Reading the interface of a minibinder against an ester cyclase

The starting design is a 75-residue, three-helix minibinder that lays its third helix across a largely hydrophobic patch on an ester cyclase from Actinomycetes. All structures and binding outcomes here are computed predictions, with nothing measured at the bench.

Target: MIHQEHHMNKPIGRRAVVGGALASGTLALASAIPATAATGYSPKHIVKAFYESYHLRDLQTSWNRYIHADAVMHVPGFDRQSWLEMDSKIVAAFDDLAITVLDQLTEGDKVATRWVLGGHHTAHFLDIPPSGRYASFTATTVDRVKDHRIIDHWSDADFTAFLQQLAA

Starting binder: ILRFILRSLRELRDSGKVTDEDDRELVEEVYDKLDRFLRAADRLGVEDDGNAEDEDGISVETLVMAFARLMIAYN

Predicted structure:
């Protein structure tokens, strides 16, 4: 069972997350916020910014910014933390991982997004040894936004075909 | 890929790492259902795909996602 039994083990260094160090070098870095924060707060823009942030390879920061603390991942067996862990393992195993948003439709606080995830497989993923291959899959997601963060997530993706590319 | 997943599930089961009883049952269920899909696919000469379903409507894709969850939890 992957629960956050170690959630109190958040290493809050004196730099990235908080306070006074923020005012020195970290605050200057925060002022270089990706264009997504500058473009607004509509549900569509929030969701697009979240998926596009994957290329920055720091999913803890992406999730803190874009995923509500109470978010529900409507995938059996997963919750917010285990979904973060899943995607973090993908980022770790693919050097140039990126998600490209292909299309979006919005109705109220819900956003349907079609995207493609891809990258080169350079480390073990789910025990699959690195193949060096480029692999990708497409997905359609529905995300509900509350308080400028995703609070509900539904997804439909061809993950089996993704894994087949790695083992071929 | 399903042959790889079945081998990985067997190794995980035999490792003793899966300490949660519900997850131990999940390992067995995922193994049994994926094995049935693979054996059926072999008889028909078709490749695995994520859209195949058992009689309960549980897809190969759902079982592969369950495998991923187990590997994240215990590997």
């Amino acid at each position: 069972m992957i629960h956050q039994e170690h959630h109190m083990n958040k290493p809050i260094g004196r730099r990235a997350v908080v306070g006074g160090a923020l005012a020195s070098g970290t605050l200057a870095l925060a002022s270089a916020i990706p264009a997504t924060a500058a473009t607004g707060y509509s549900p569509k823009h929030i969701v697009k910014a979240f998926y596009e942030s994957y290329h920055l390879r720091d999913l803890q920061t992406s999730w803190n910014r874009y995923i509500h603390a109470d978010a529900v991942m409507h995938v059996p067996g997963f919750d917010r933390q285990s979904w973060l862990e899943m995607d973090s393992k993908i980022v770790a195993a693919f050097d140039d991982l990126a998600i490209t948003v292909l299309d979006q439709l919005t109705e109220g606080d819900k956003v349907a997004t079609r995207w493609v995830l891809g990258g080169h497989h350079t480390a073990h993923f789910l025990d699959i040894p690195p193949s060096g291959r480029y692999a990708s899959f497409t997905a359609t997601t529905v995300d509900r936004v509350k308080d400028h963060r995703i609070i509900d997530h539904w997804s439909d993706a061809d993950f089996t075909a993704f894994l087949q590319q790695l083992a071929a | 890929i399903l042959r790889f997943i079945l081998r990985s599930l067997r190794e995980l089961r035999d490792s003793g790492k899966v300490t949660d009883e519900d997850d131990r049952e999940l390992v067995e269920e995922v193994y049994d259902k994926l094995d049935r899909f693979l054996r059926a696919a072999d008889r028909l000469g078709v490749e695995d795909d994520g859209n195949a379903e058992d009689e309960d409507g549980i897809s190969v894709e759902t079982l592969v996602m369950a495998f991923a969850r187990l590997m994240i939890a215990y590997n």

Helix 3 covers the target's Phe78, Met86, Leu126 and Phe159, while the binder's N-terminal end reaches target Ile128 and Leu163. Two target acids, Asp127 and Asp158, border the patch.

The first mutant combines Glu61Asn and Ala66Ile in helix 3. Glu61 hydrogen bonds to target Phe159 and Thr160 beside Asp158, while Ala66 has no steady contact. Under these mutations, predicted affinity goes up, making this the current lead. Asn61 keeps those bonds and adds one to the target's Ala157 backbone, and Ile66 meets target Pro76. Relief of charge repulsion and extra packing could both contribute.

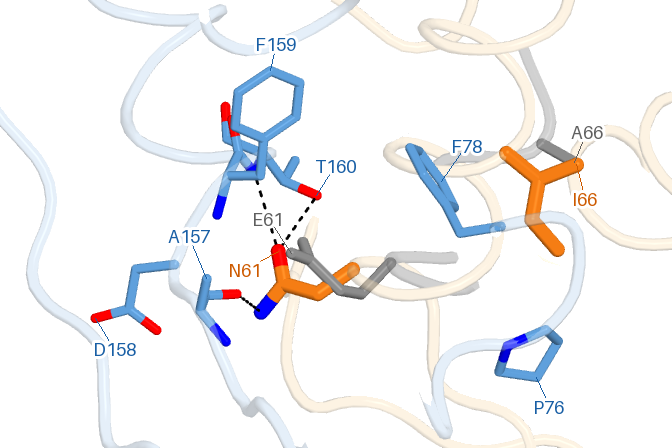
Glu61Asn and Ala66Ile near target Pro76 and Asp158, with old side chains gray, new ones orange and target residues blue. In every panel, a dashed line is a polar contact in that particular model; the text follows the consensus of the predictions, so the two can differ.

Next come Ala68Met and Arg69Lys. Ala68 faces target Met86, Leu126 and Phe159, and Arg69 rests on target Phe78 while bonding to the Gly77 backbone. The outcome is a predicted loss of binding. Lys69 keeps that bond and Met68 touches more residues, but binder positions 64, 65 and 66 each lose a contact, so methionine may be crowding the helix.

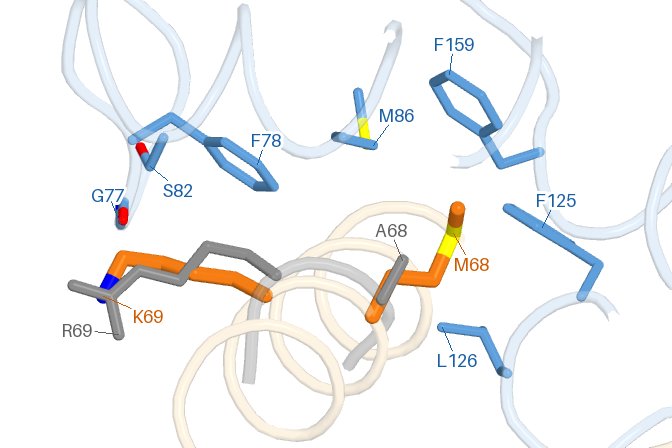
Ala68Met and Arg69Lys against target Gly77, Met86 and Phe159.

Glu53Arg changes a loop residue with no steady target contact. It yields a binder predicted to grip more firmly, and is carried forward. Arg53 forms a salt bridge with target Asp156, the likely source of the gain beside this acidic stretch.

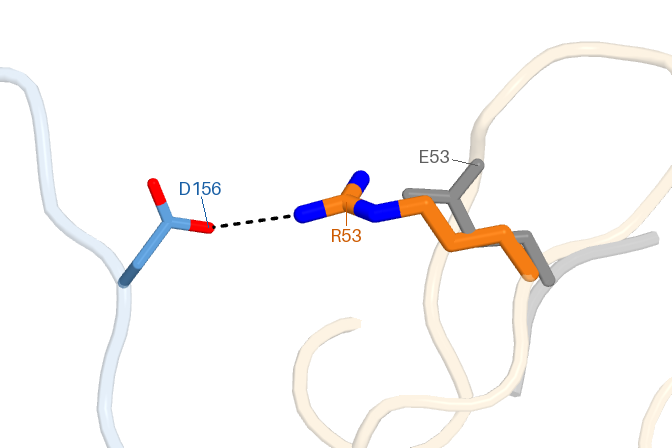
Glu53Arg beside target Asp156.

Ile5Lys and Asn75Val alter residues that only graze target Leu163 and Asp127, respectively. Of the two designs, the better predicted binder is the current lead. Both new side chains stay marginal, and binder Phe4 loses target Ile128. Perhaps lysine is unwelcome near that hydrophobic edge.

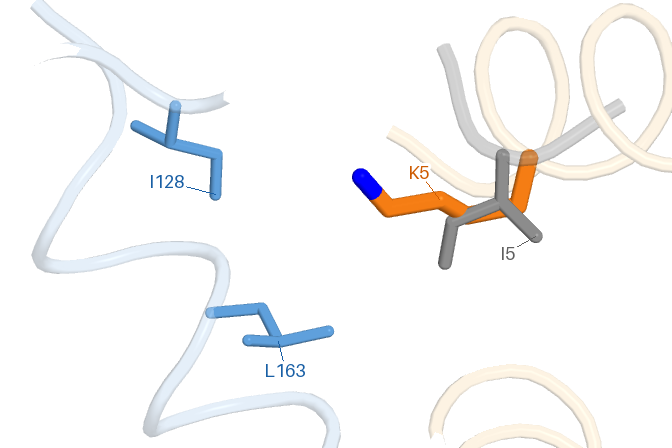
Ile5Lys near target Ile128 and Leu163.

Ile1Asn, Asn61Leu, Val64Leu and Phe67Tyr arrive together. On the target, Ile1 touches Leu163 and Gln164, Asn61 bonds to the backbone around Phe159, Val64 meets Phe159 and Leu163, and Phe67 brushes Leu126. Predicted binding drops sharply. The model cannot place this binder reliably, leaving no contacts to read. Leucine cannot make Asn61's side-chain hydrogen bonds, though any of the four could be responsible.

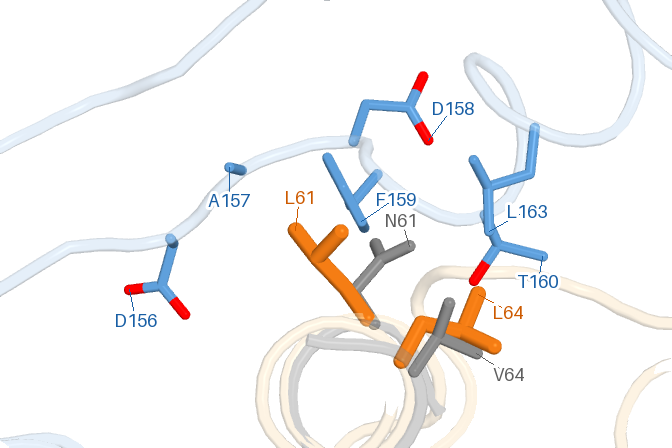
Asn61Leu and Val64Leu laid onto the earlier pose, near target Ala157, Phe159 and Thr160.

Now take Ile1Met, Leu44Asp, Met71Tyr and Ile72Phe. Ile1 sits on target Leu163, Leu44 is off the interface, Met71 touches target Leu126 and Asp127, and Ile72 spans target Glu85, Met86, Lys89 and Leu126. Under this set, modelled affinity holds steady, and the lead stays. Phe72 trades target Glu85 for Phe125 and Tyr71 keeps only Leu126, so gains and losses may cancel.

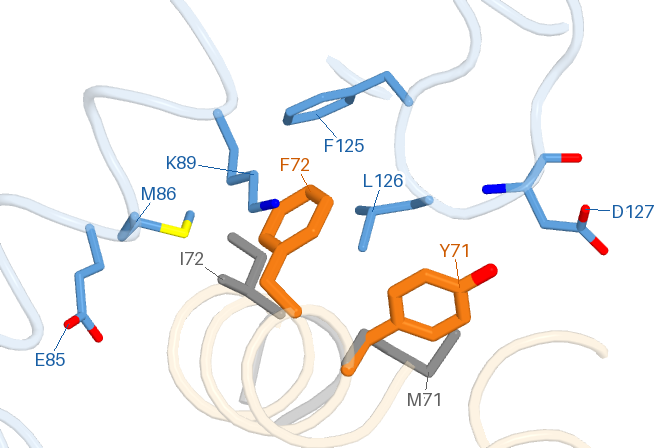
Ile72Phe and Met71Tyr near target Met86, Phe125 and Leu126.

Asp48Thr and Arg69Trp replace a loop residue skimming target Gln164 and the arginine on target Gly77, Phe78 and Ser82. The result is a loss of computed binding. Thr48 gains a backbone hydrogen bond to Gln164 and Trp69 still bonds to Gly77, but the binder shifts and its residues 64, 65 and 68 each shed a hydrophobic contact. The bulky ring plausibly unseats helix 3.

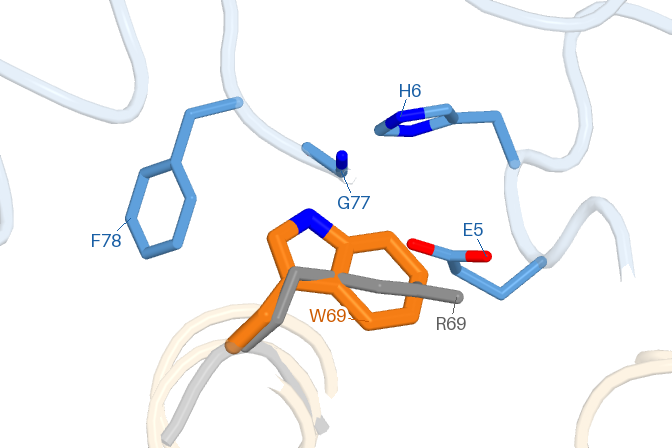
Arg69Trp near target Gly77 and Phe78, with the old binder laid onto the new pose.

Arg69Trp is then paired with Ile72Glu, changing the same arginine and the isoleucine lying against target Glu85 and Met86. This yields a binder expected to grip far less firmly than the current lead. The pose moves again, and Glu72 puts a negative charge beside Glu85. Since the previous mutant also carries Trp69, that repulsion probably explains the deeper loss.

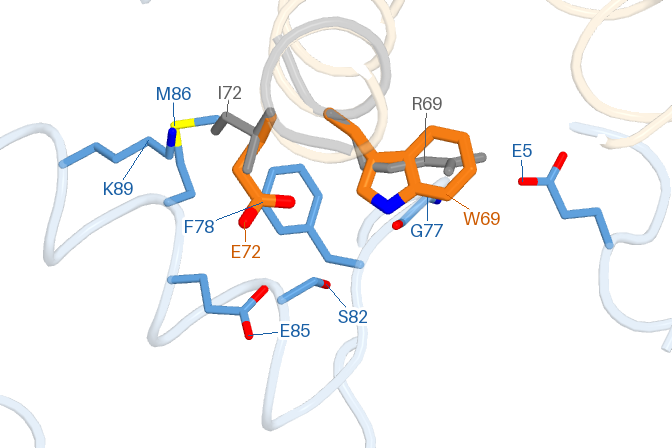
Ile72Glu and Arg69Trp near target Phe78 and Glu85, with the old binder laid onto the new pose.

The next set is Ile1Val, Ser8Lys, Leu26Tyr and Met71Phe. Ile1 and Met71 rest around target Leu163 and Leu126, respectively, while Ser8 in helix 1 and Leu26 in helix 2 lack steady partners. Between this mutant and the current lead, the better predicted binder is the mutant, so all four are kept. Lys8 forms a salt bridge with target Asp127, Tyr26 lies on target Pro76 and bonds to the Gly77 backbone, and Val1 and Phe71 retain the old contacts. The wider footprint may help, but no single mutation can take credit.

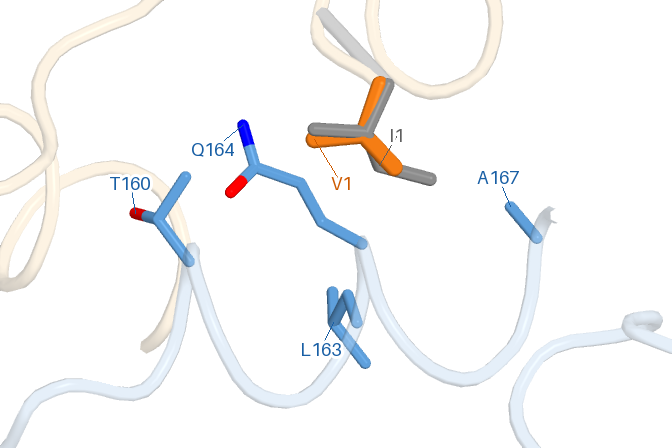
Ile1Val near target Leu163 and Gln164, with the old binder laid onto the new pose.

Phe67Ile and Ala68Val change neighbors, one brushing target Leu126 and the other nestled among target Met86, Leu126 and Phe159. Modelled binding falls steeply. Ile67 has no steady contact, and although Val68 keeps alanine's partners, binder Phe4, Val64 and Ile72 each lose one. A branched side chain may fit poorly at 68, though losing the ring at 67 could also matter.

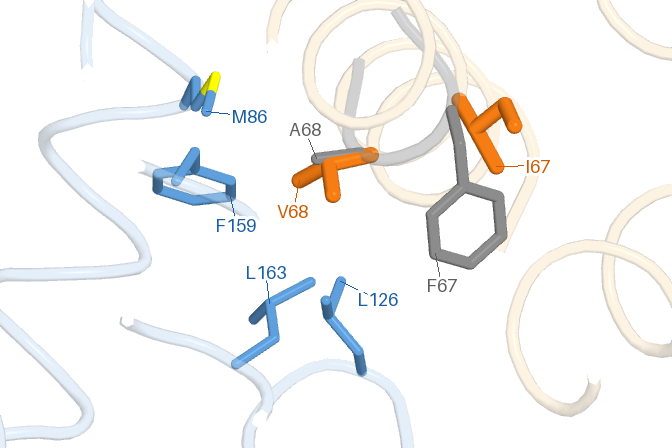
Ala68Val and Phe67Ile by target Met86, Leu126 and Phe159.

Glu29Asp and Ile66Met alter a noncontacting helix 2 residue and the isoleucine on target Pro76. Under the pair, predicted affinity is about unchanged, and neither is kept. Met66 still covers Pro76, suggesting that either hydrophobic side chain serves.

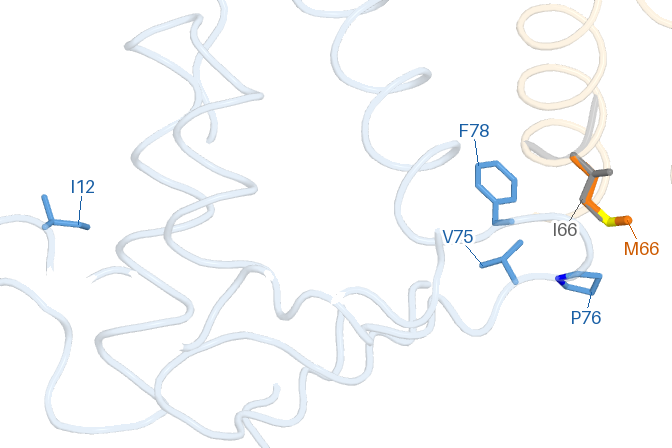
Ile66Met beside target Pro76.

Val1Leu enlarges the residue on target Leu163 and Gln164. The outcome is no real change in computed binding, so valine stays. Leucine touches the same pair, and the chain end seems to have room for either.

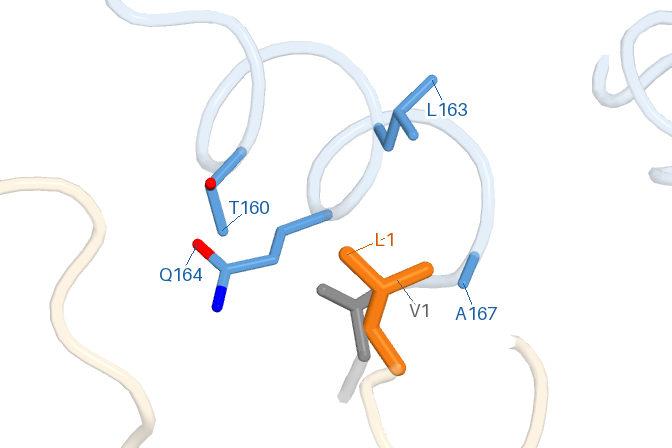
Val1Leu by target Leu163 and Gln164.

Glu28His and Gly50Leu change a helix 2 residue away from the target and a loop glycine just reaching target Thr160. They yield a binder predicted to hold less firmly. His28 makes no steady contact, while Leu50 presses on target Thr160 and Ala161, and binder Val64 swaps target Leu163 for Thr160. The loop may need glycine's small size or flexibility.

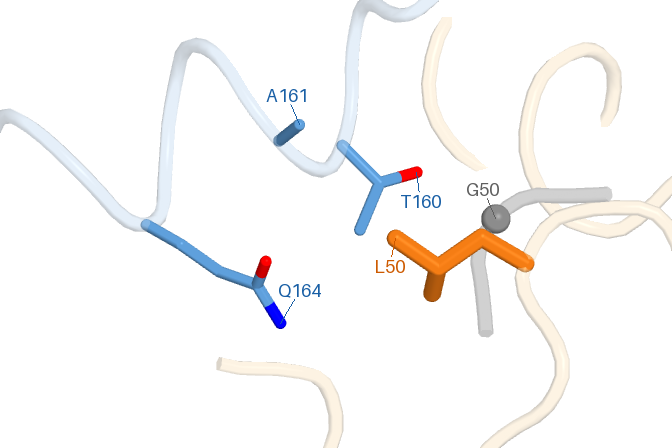
Gly50Leu against target Thr160 and Ala161.

Asp22Glu lengthens a helix 2 acid with no steady target partner. Neither mutant nor current lead is the better predicted binder, and the lead stands. Glu22 finds no partner either, which fits a neutral result.

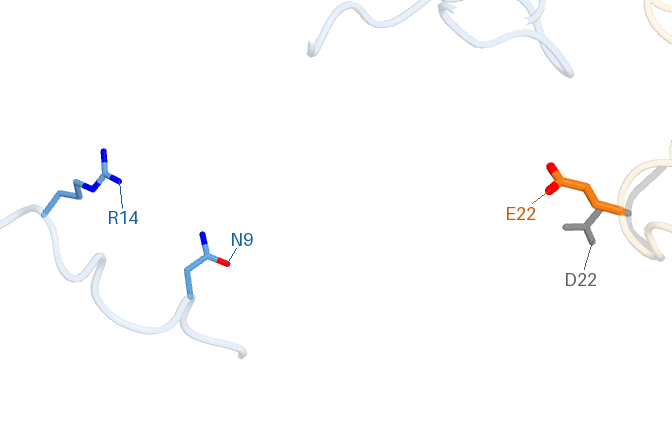
Asp22Glu with target Asn9 and Arg14.

Lys33Ile, Ile58Trp, Ala68Ile and Arg69Trp change two noncontacting residues, the alanine facing target Phe159, and the arginine bonded to target Gly77. Given these, expected binding drops a long way. Trp58 reaches target Pro76, but the binder shifts and position 69 loses its hydrogen bond. Bulk at 68 and 69 is again the likely trouble.

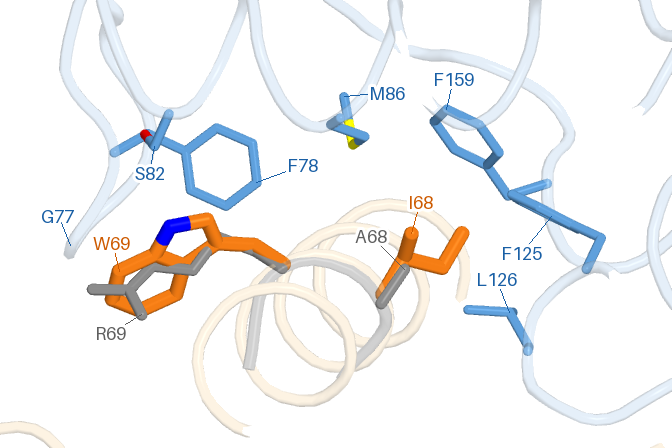
Arg69Trp and Ala68Ile near target Gly77, Phe78 and Met86.

Another mutant carries Val1Met, Phe4Tyr, Asp22Glu and Tyr26Leu. On the target, Val1 touches Leu163 and Gln164, Phe4 touches Asp127 and Ile128, Asp22 has no partner, and Tyr26 covers Pro76 and Gly77. Under these mutations, predicted affinity stays level, and the lead is retained. Tyr4 bonds to the target's Leu126 backbone while Leu26 moves to target Ile12. Either the changes offset each other or Tyr26 contributes little.

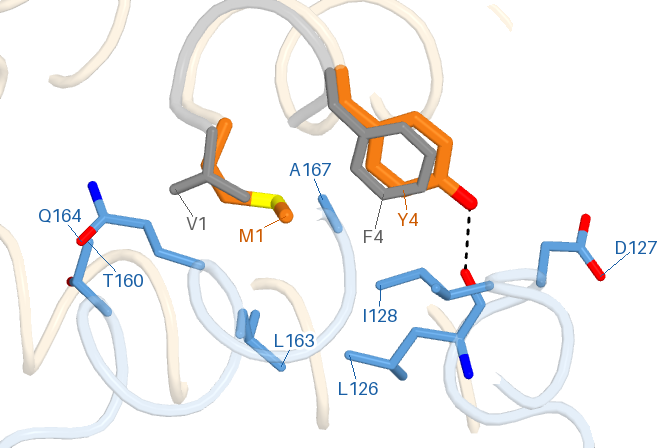
Val1Met and Phe4Tyr near target Leu126, Ile128 and Leu163.

The best design overall carries Ile1Val, Ser8Lys, Leu26Tyr, Glu53Arg, Glu61Asn, Ala66Ile and Met71Phe. It is predicted to bind far better than the start, with a confidently modelled interface.

Its sequence: VLRFILRKLRELRDSGKVTDEDDREYVEEVYDKLDRFLRAADRLGVEDDGNARDEDGISVNTLVMIFARLFIAYN

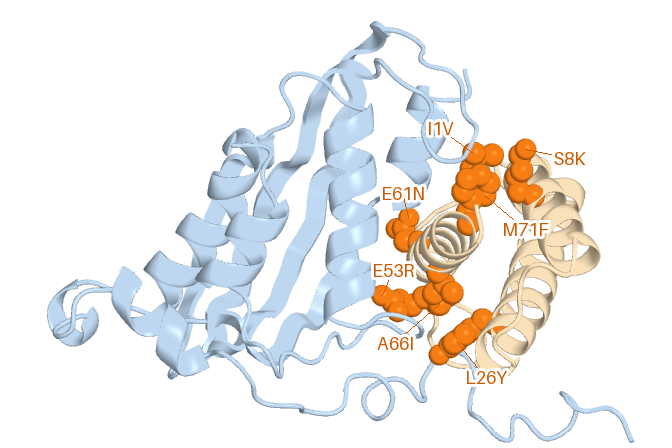
The final complex, with the target pale blue, the binder pale orange and side chains that differ from the start as orange spheres.

The predictions favor a closely seated helix 3, with hydrophobic side chains at binder positions 64, 65, 66, 71 and 72, a small alanine at 68, and Asn61 and Arg69 hydrogen bonding to the target backbone. Around that core they favor positive charges facing target acids: Arg53 at Asp156, the one gain traced to a single mutation, and probably Lys8 at Asp127. Binder position 1 accepts several hydrophobic residues. They disfavor acids at 61 or 72, larger residues at 50 or 68, and replacing Arg69, although each of those warnings rests on combined mutations.